Shaping a nanobody against a CopY family repressor

The target is a CopY family transcriptional repressor from Armatimonadota, possibly one domain of it: MIGSGLSRREREIVDILHRLGKSTAAEVHEAMTDAPSYSAVRSILRILEEKGHIRHEEDGKRYVYLPAEPRQAAAKSALNQVVQTFFGGSLEGMVRTFLSGDETTVSDEELNRLSAIIEQAKAKDKP

The starting binder is a 118-residue nanobody: QVQLVESGGGLVQPGGSLRLSCVASGFTVSDYGINWFRQAPGKEREFVAGVLYSGGRTYYADSVKGRFTVSRDDAKNTVYLQMNSLKPEDTGVYYCKRLDDDEETDLWGQGTQVTVSS

The two are predicted to dock like this:
């Protein structure tokens, strides 16, 4: 449990969403055992979304939360496996190999978008 | 005035059926999740069944799955609890509760008595 990357409360919320499906924050809060405050539940939901475990939709009235798409989770897991298996966990090594491949065509525009993504990642970790 | 009013309770023999109603006034029932709870004498209120806000999906406590069904009638602004194959342990006061994202104030009905005895 401690080594999974999710706190006990985070895991409880993820389990609730898998069991119930699309749920509002109030519905998640109601389903918890000895729940923390409503504002704490909303903060945990935000954290879980930032971590990629859940997402939300809007219908013009309320946010509803649900587990992250299985395809997104599978893609992230597959990417991590490739980095570990072939590059020893080196993201830099993987990126070097991808960008220097004969069959790879990356436009200046796409490189600029990639650079922006990297800068956003650095800023998100610093605040 | 915002309120929930339960009705439909009564005395029934084991194996019998009842349908409870939860009528909402002062708000649109389909804008919220609505849960049913029950409280037996000397016990704490316990969750029975509910209907989620999004898509109207229903969900149930293990003790009532397959016997109870929640439904919602938006035209009548009402949530129903159909209770079949009733057992003595289903006896209690049944309440409906509105789940609200924007306020931390619980909204409960006053309850309706269900008694299952031979």
């Amino acid at each position: 449990m401690i080594g999974s990357g999710l706190s006990r409360r985070e895991r409880e919320i993820v389990d609730i969403l898998h069991r119930l499906g699309k749920s509002t924050a109030a519905e998640v809060h109601e389903a918890m055992t000895d729940a923390p405050s409503y504002s704490a539940v909303r903060s945990i939901l935000r954290i879980l979304e930032e971590k990629g475990h859940i997402r939300h939709e809007e219908d013009g009235k309320r946010y509803v939360y649900l587990p992250a798409e299985p395809r997104q989770a599978a893609a992230k897991s597959a990417l991590n496996q490739v980095v570990q298996t072939f590059f020893g966990g080196s993201l830099e090594g993987m990126v070097r190999t991808f960008l220097s491949g004969d069959e790879t065509t990356v436009s200046d525009e796409e490189l600029n978008r990639l650079s922006a993504i990297i800068e956003q990642a650095k800023a998100k970790d610093k605040p | 005035q915002v309120q929930l009013v339960e009705s439909g309770g009564g005395l029934v023999q084991p194996g019998g059926s009842l349908r409870l109603s939860c009528v909402a006034s002062g708000f649109t029932v389909s804008d919220y999740g609505i849960n049913w709870f029950r409280q037996a004498p000397g016990k704490e209120r316990e969750f029975v069944a509910g209907v989620l806000y999004s898509g109207g999906r229903t969900y149930y406590a293990d003790s009532v799955k397959g016997r109870f069904t929640v439904s919602r009638d938006d035209a009548k602004n009402t949530v129903y609890l159909q209770m079949n194959s009733l057992k003595p342990e289903d006896t209690g006061v049944y309440y409906c509760k509105r789940l609200d994202d924007d306020e931390e104030t619980d909204l409960w009905g006053q309850g309706t008595q269900v008694t299952v005895s031979s």

The site on the target spans helical residues such as Leu20, Ala26, Glu27, Glu30 and Tyr38, strand residues Asp59, Arg62 and Val64, and loop residues Lys22, Thr24 and Lys61. All structures and binding outcomes here are predictions from modeling, not measurements.

Numbering runs sequentially along each chain, without an antibody scheme. Substitutions are always in the binder, and the residues they touch are the target's. Each variant is built on and compared with the reference, the best design so far.

1. We begin with Tyr59Trp/Asp101Glu. In CDR2, Tyr59 rests on target Leu20; in CDR3, Asp101 hydrogen-bonds to Tyr38 and the Ala26 backbone. With these installed, the nanobody is predicted to be a far inferior binder. No reliable bound structure emerges, so we cannot tell whether either larger side chain is at fault.

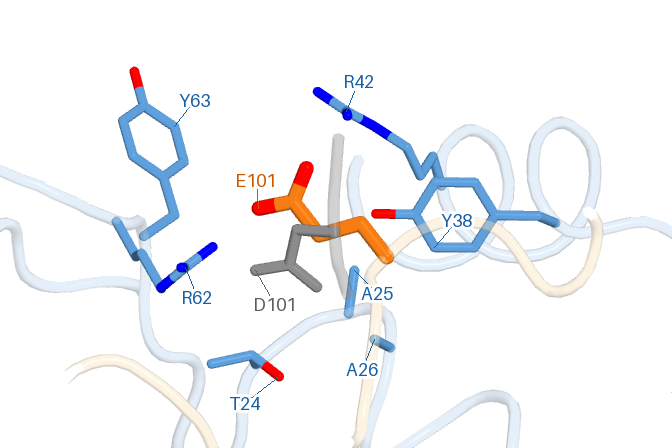
Asp101Glu laid onto the earlier pose near target Ala26 and Tyr38, with the old side chain gray, the new one orange and target residues blue. In every panel, a dashed line is a polar contact in that particular model; the description keeps to bonds found in a majority of the models.

2. Next is Tyr53Thr/Asp102Gly. Tyr53 in CDR2 lies against target Thr24, Asp59, Arg62 and Val64, hydrogen-bonding to Asp59 and, through its backbone, to Glu27. Asp102 in CDR3 has no steady partner. The predicted hold on the target becomes much looser, and the model cannot place the binder convincingly. Threonine plausibly cannot fill the ring's space, though glycine may also unsettle CDR3.

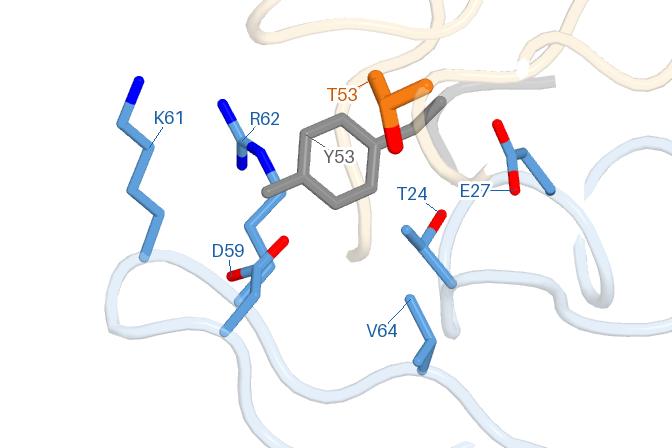
Tyr53Thr laid onto the earlier pose, near target Thr24, Asp59, Arg62 and Val64.

3. Now consider Asn35Val/Asp101Glu. Asn35 in CDR1 grazes target Glu30, and Asp101 bonds to Ala26 and Tyr38. This is likely a better binder, and it becomes the reference. Val35 still only grazes Glu30. Glu101 keeps the old bonds, adds one to Thr24, and nestles against Thr24, Ala26 and Arg62. Elsewhere, binder Leu99 gains Ala26, while binder Arg57 loses its bond to the Arg19 backbone. Glutamate's extra reach may help, but it also appeared in variant 1, so its context seems to matter.

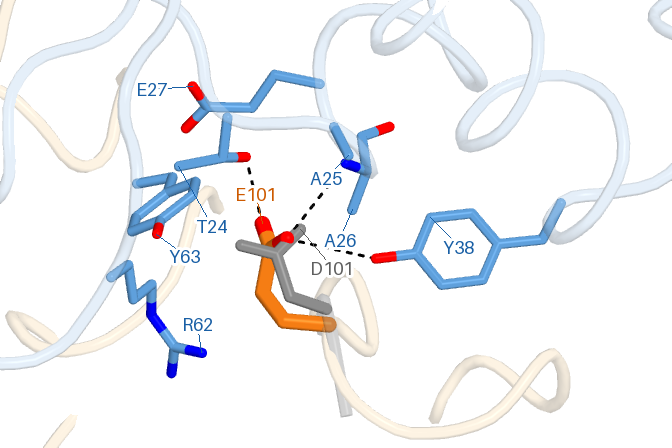
Asp101Glu among target Thr24, Ala26, Tyr38 and Arg62.

4. In Tyr32Ile/Asp100Ser, the CDR1 tyrosine leans on target Arg62, and the CDR3 aspartate brushes Ala26 and Tyr38. The computed result is an inferior binder. Ile32 hardly reaches Arg62, and Ser100 stays peripheral. Binder Arg57 picks up Lys22, and Glu101 gains a salt bridge to Arg62 but loses its Ala26 backbone bond. A flat ring may suit arginine's flat guanidinium group better than a branched chain does.

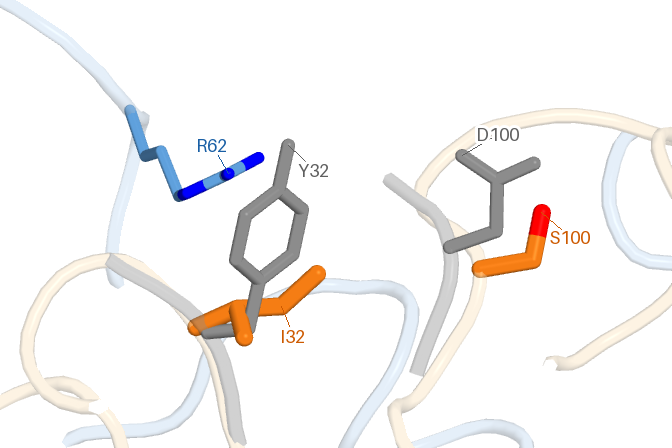
Tyr32Ile and Asp100Ser, shown with target Arg62.

5. Gly33Leu/Glu103Tyr changes residues at the margins: Gly33 in CDR1 just meets target Glu27, and Glu103 in CDR3 just meets Tyr38. The expected effect is a much looser hold. There is no dependable pose to inspect. Added bulk could crowd the interface, or losing glycine could strain the backbone.

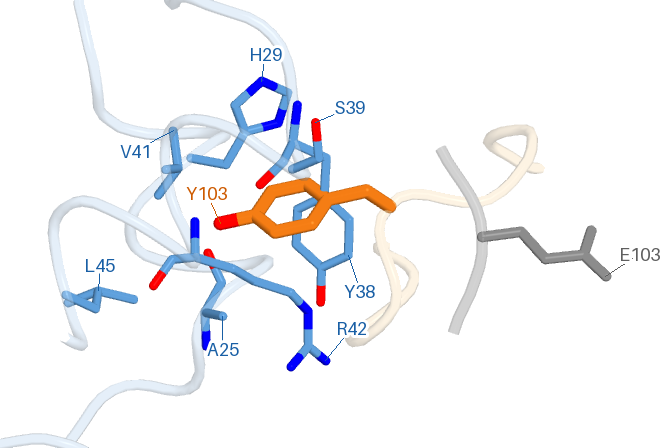
Glu103Tyr laid onto the earlier pose, near target Tyr38 and Arg42.

6. Val35Asn/Asp106Ser involves two neighbors of target Glu30: Val35 touches it lightly, and Asp106 in CDR3 brings a like charge close. The variant is likely a far poorer binder, with no settled docking position. Removing repulsion should ordinarily help, so suspicion falls on the polar asparagine, although the starting design did dock with it.

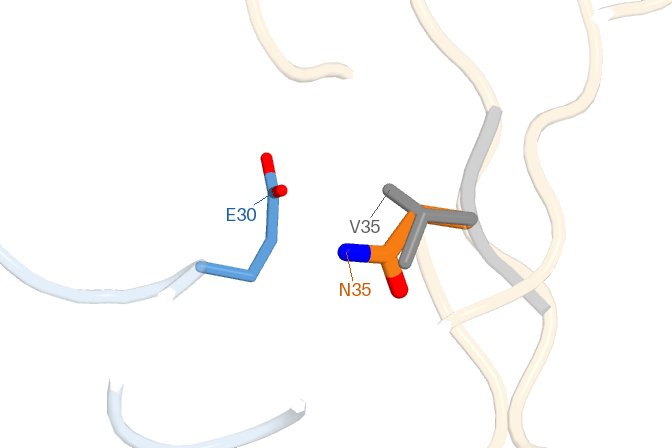
Val35Asn laid onto the earlier pose, beside target Glu30.

7. Take Leu52Phe/Lys97Asp. Leu52 in CDR2 sits against target Leu20 and Glu27, while Lys97 in CDR3 forms a salt bridge with Glu30. With this pair installed, the prediction is a far inferior binder. The complex is too uncertain to read. Aspartate would turn attraction to Glu30 into repulsion, and phenylalanine may fit poorly; either could be responsible.

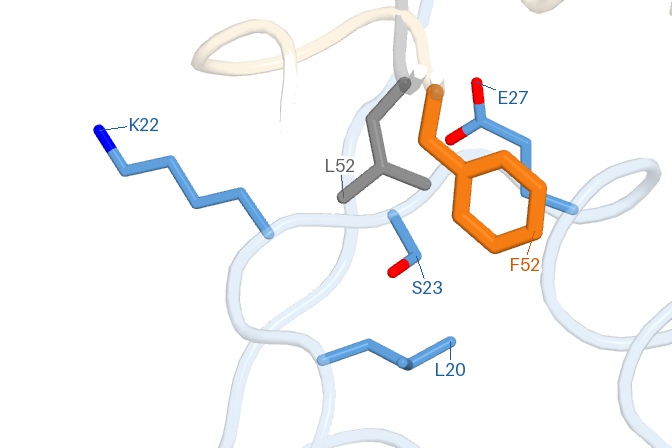
Leu52Phe near target Leu20 and Glu27.

8. We turn to Ser54Phe/Asp106Ser. Ser54 in CDR2 skims target Lys22 and Val64, and Asp106 sits near the similarly charged Glu30. The modeled hold is tighter, and we carry both substitutions forward. Phe54 packs against Lys22 and Val64, while Ser106 has no persistent contact. Covering nonpolar surface and relieving repulsion could both contribute. Evidently Ser106 can be tolerated, which strengthens the suspicion about Asn35 in variant 6.

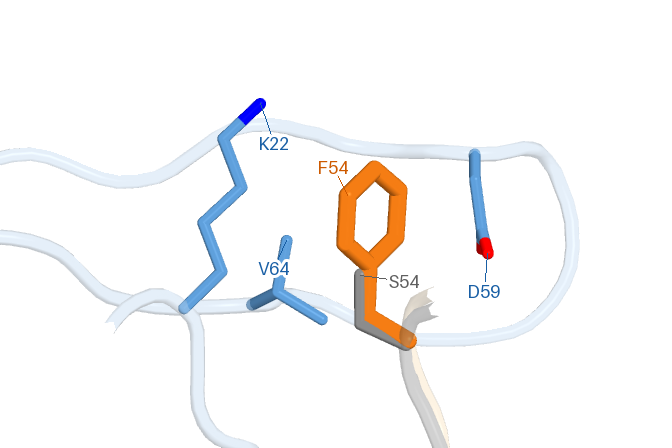
Ser54Phe beside target Lys22, Asp59 and Val64.

9. Leu52Gln/Glu101Asp alters the leucine on target Leu20 and Glu27, and the glutamate engaging Thr24, Ala26, Tyr38 and Arg62. This is likely a much poorer binder than the reference. The model finds no trustworthy arrangement. A polar group beside Leu20 and a shorter reach at 101 are both plausible costs.

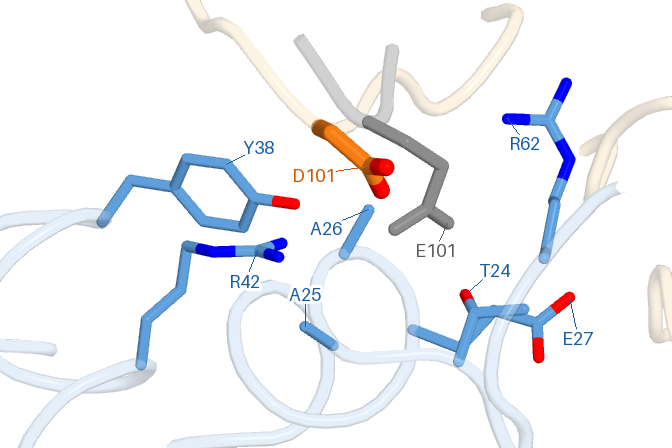
Glu101Asp laid onto the earlier pose, near target Thr24, Ala26, Tyr38 and Arg62.

10. Next comes Asp31Asn/Tyr59Met. Asp31 in CDR1 packs and forms a salt bridge with target Lys61, and its backbone bonds to Arg62; Tyr59 covers Leu20. The substitutions are predicted to give an inferior binder. Asn31 keeps only the backbone bond, while Met59 still covers Leu20. Binder Tyr53 and Phe54 gain contacts with target Asp59. The lost charge pairing is the most visible cost, though methionine may share the blame.

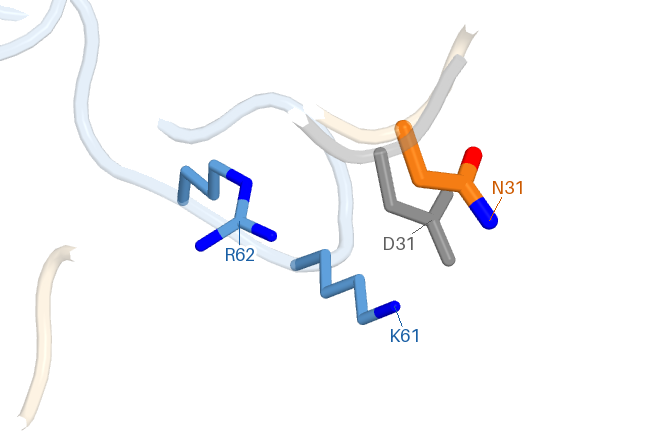
Asp31Asn next to target Lys61 and Arg62.

11. In Leu52Tyr/Glu101Asp, we again start from leucine on target Leu20 and Glu27, and glutamate spanning Thr24, Ala26, Tyr38 and Arg62. The computed hold is far looser. Tyr52 keeps the leucine's partners. Asp101 retains Tyr38 and forms a salt bridge with Arg62, but gives up Thr24 and Ala26. That supports the idea that length matters at 101, without clearing the bulkier tyrosine.

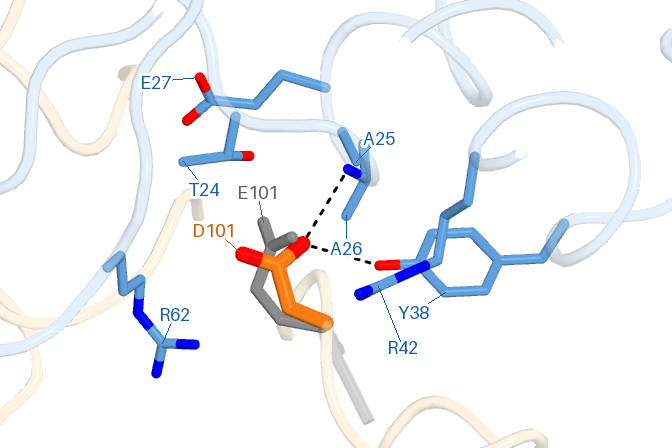
Glu101Asp with target Thr24, Ala26, Tyr38 and Arg62.

12. Arg57Val/Tyr59Trp changes two CDR2 residues facing target Leu20: Arg57 hydrogen-bonds to its backbone, and Tyr59 lies against it. The variant is likely a better binder and takes over as the reference. Val57 makes only glancing contact, Trp59 packs on Leu20, and binder Val35 now settles against Glu30. Tryptophan may cover the leucine more fully. Since it also featured in variant 1, it may need a smaller neighbor at 57 or the other intervening substitutions.

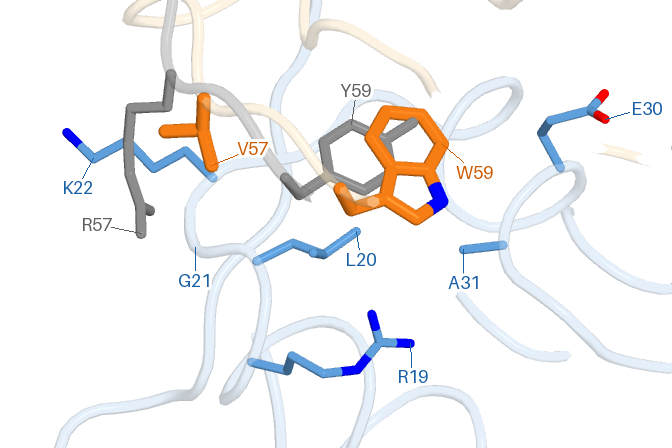
Arg57Val and Tyr59Trp near target Arg19, Leu20 and Lys22.

13. Now we have Tyr53Thr/Glu104Gln. Tyr53 contacts target Thr24, Glu27, Asp59, Arg62 and Val64, and Glu104 in CDR3 rests on Tyr38. With these changes, we expect an inferior binder. Thr53 bonds only to Glu27, and Gln104 lets go of Tyr38. Binder Phe54 gains Val64 and Val57 gains Leu20, but Asp31 loses Lys61 and Tyr32 loses Arg62. Together with variant 2, this suggests that Tyr53 anchors the binder on the target's strands.

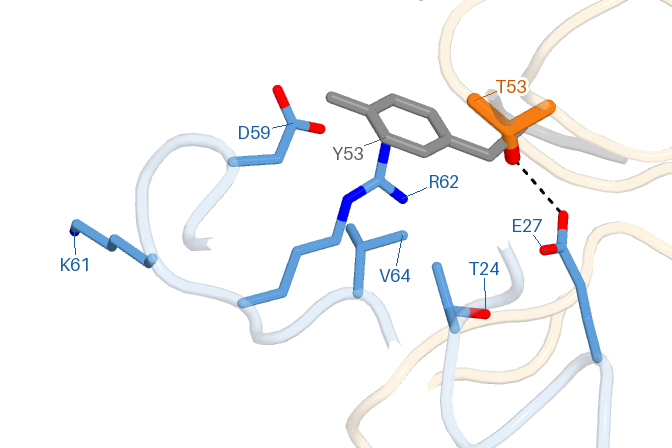
Tyr53Thr with target Thr24, Glu27, Asp59, Arg62 and Val64.

14. Asp31Asn/Tyr32Asp replaces the aspartate paired with target Lys61 and the tyrosine lying on Arg62. The predicted hold loosens greatly. Asn31 again loses Lys61, keeping its backbone bond to Arg62. Asp32 forms a salt bridge with Arg62 in place of the ring's packing. That new charge pair apparently cannot make up for both losses.

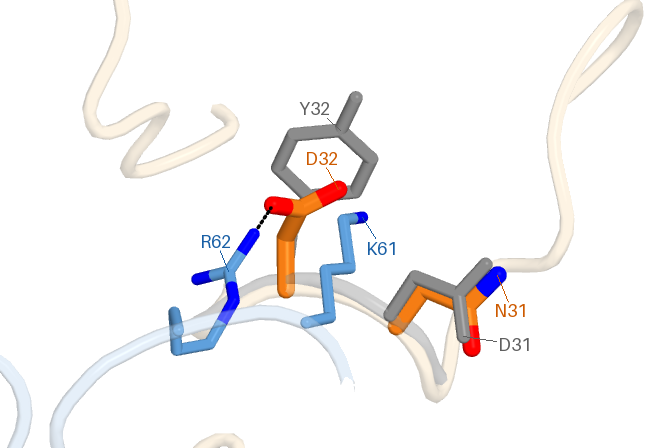
Asp31Asn and Tyr32Asp facing target Lys61 and Arg62.

15. Consider Phe54Val/Trp59Ile. Phe54 currently lies against target Lys22 and Asp59, and Trp59 against Leu20. This is likely a far poorer binder. Val54 still contacts Lys22 and trades Asp59 for Val64, Ile59 scarcely reaches Leu20, and binder Glu101 slips off Arg62. Hydrophobic character alone seems insufficient; the breadth of a ring probably matters at one or both positions.

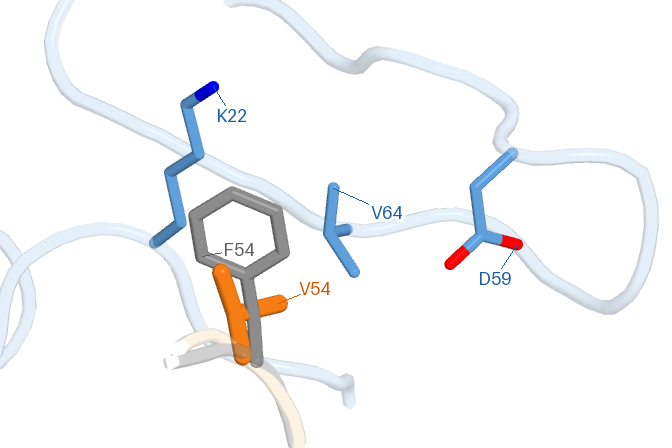
Phe54Val beside target Lys22, Asp59 and Val64.

16. In Leu52Lys/Phe54Tyr, the leucine starts on target Leu20 and Glu27, and the phenylalanine on Lys22 and Asp59. With both installed, the model predicts an inferior binder. Lys52 hydrogen-bonds to Ser23 and the Leu20 and Lys22 backbones, and keeps Glu27, but no longer packs on Leu20. Tyr54 adds a bond to Lys22 and contact with Val64. Meanwhile, binder Val35 loses its packing on Glu30, and Tyr53 its bond to the Asp59 side chain. The new polar bonds may not repay these losses and the cost of shedding water.

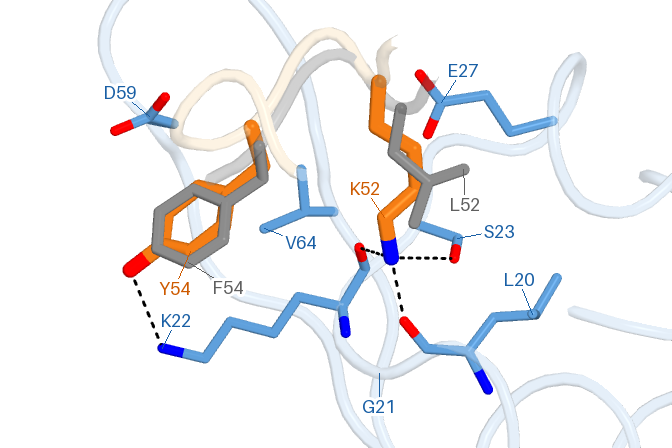
Leu52Lys and Phe54Tyr near target Leu20, Lys22, Ser23, Glu27 and Asp59.

The best design is variant 12, carrying Asn35Val/Ser54Phe/Arg57Val/Tyr59Trp/Asp101Glu/Asp106Ser. It is predicted to bind far better than the start, with moderate confidence in the modeled interface.

Its sequence is: QVQLVESGGGLVQPGGSLRLSCVASGFTVSDYGIVWFRQAPGKEREFVAGVLYFGGVTWYADSVKGRFTVSRDDAKNTVYLQMNSLKPEDTGVYYCKRLDEDEETSLWGQGTQVTVSS

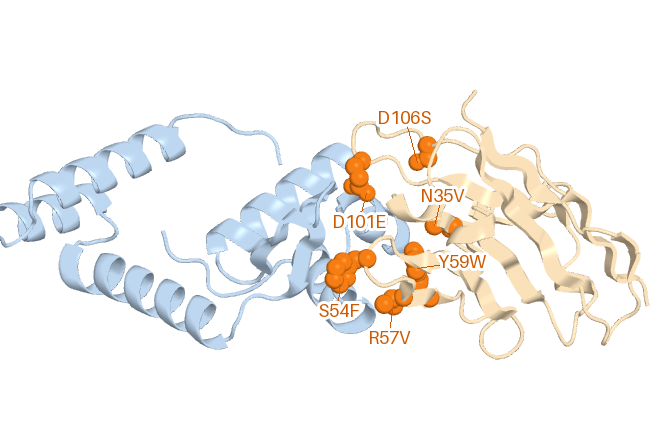
The final complex, with the target pale blue, the binder pale orange and side chains that differ from the start as orange spheres.

So what does this target want? Substitutions came in pairs, so individual preferences remain inferences. The predictions favor a largely aromatic CDR2: Tyr53 against target Thr24, Asp59, Arg62 and Val64, Phe54 over Lys22, and Trp59 with Leu52 on Leu20, alongside a small Val57. In CDR1, they favor acidic Asp31 opposite Lys61 and the Tyr32 ring on Arg62.

In CDR3, they favor glutamate at 101, long enough to engage target Thr24, Ala26 and Tyr38 together. Around target Glu30, the favored binder supplies positive Lys97, nonpolar Val35, Phe37 and Leu99, and a neutral residue at 106.

The predictions argue against shrinking the interface rings, shortening Glu101, neutralizing Asp31, placing acids near target Glu30, or swapping Leu52 for a polar or aromatic side chain. Here, an extra hydrogen bond or salt bridge is no assurance of better predicted binding when close packing is lost along the way.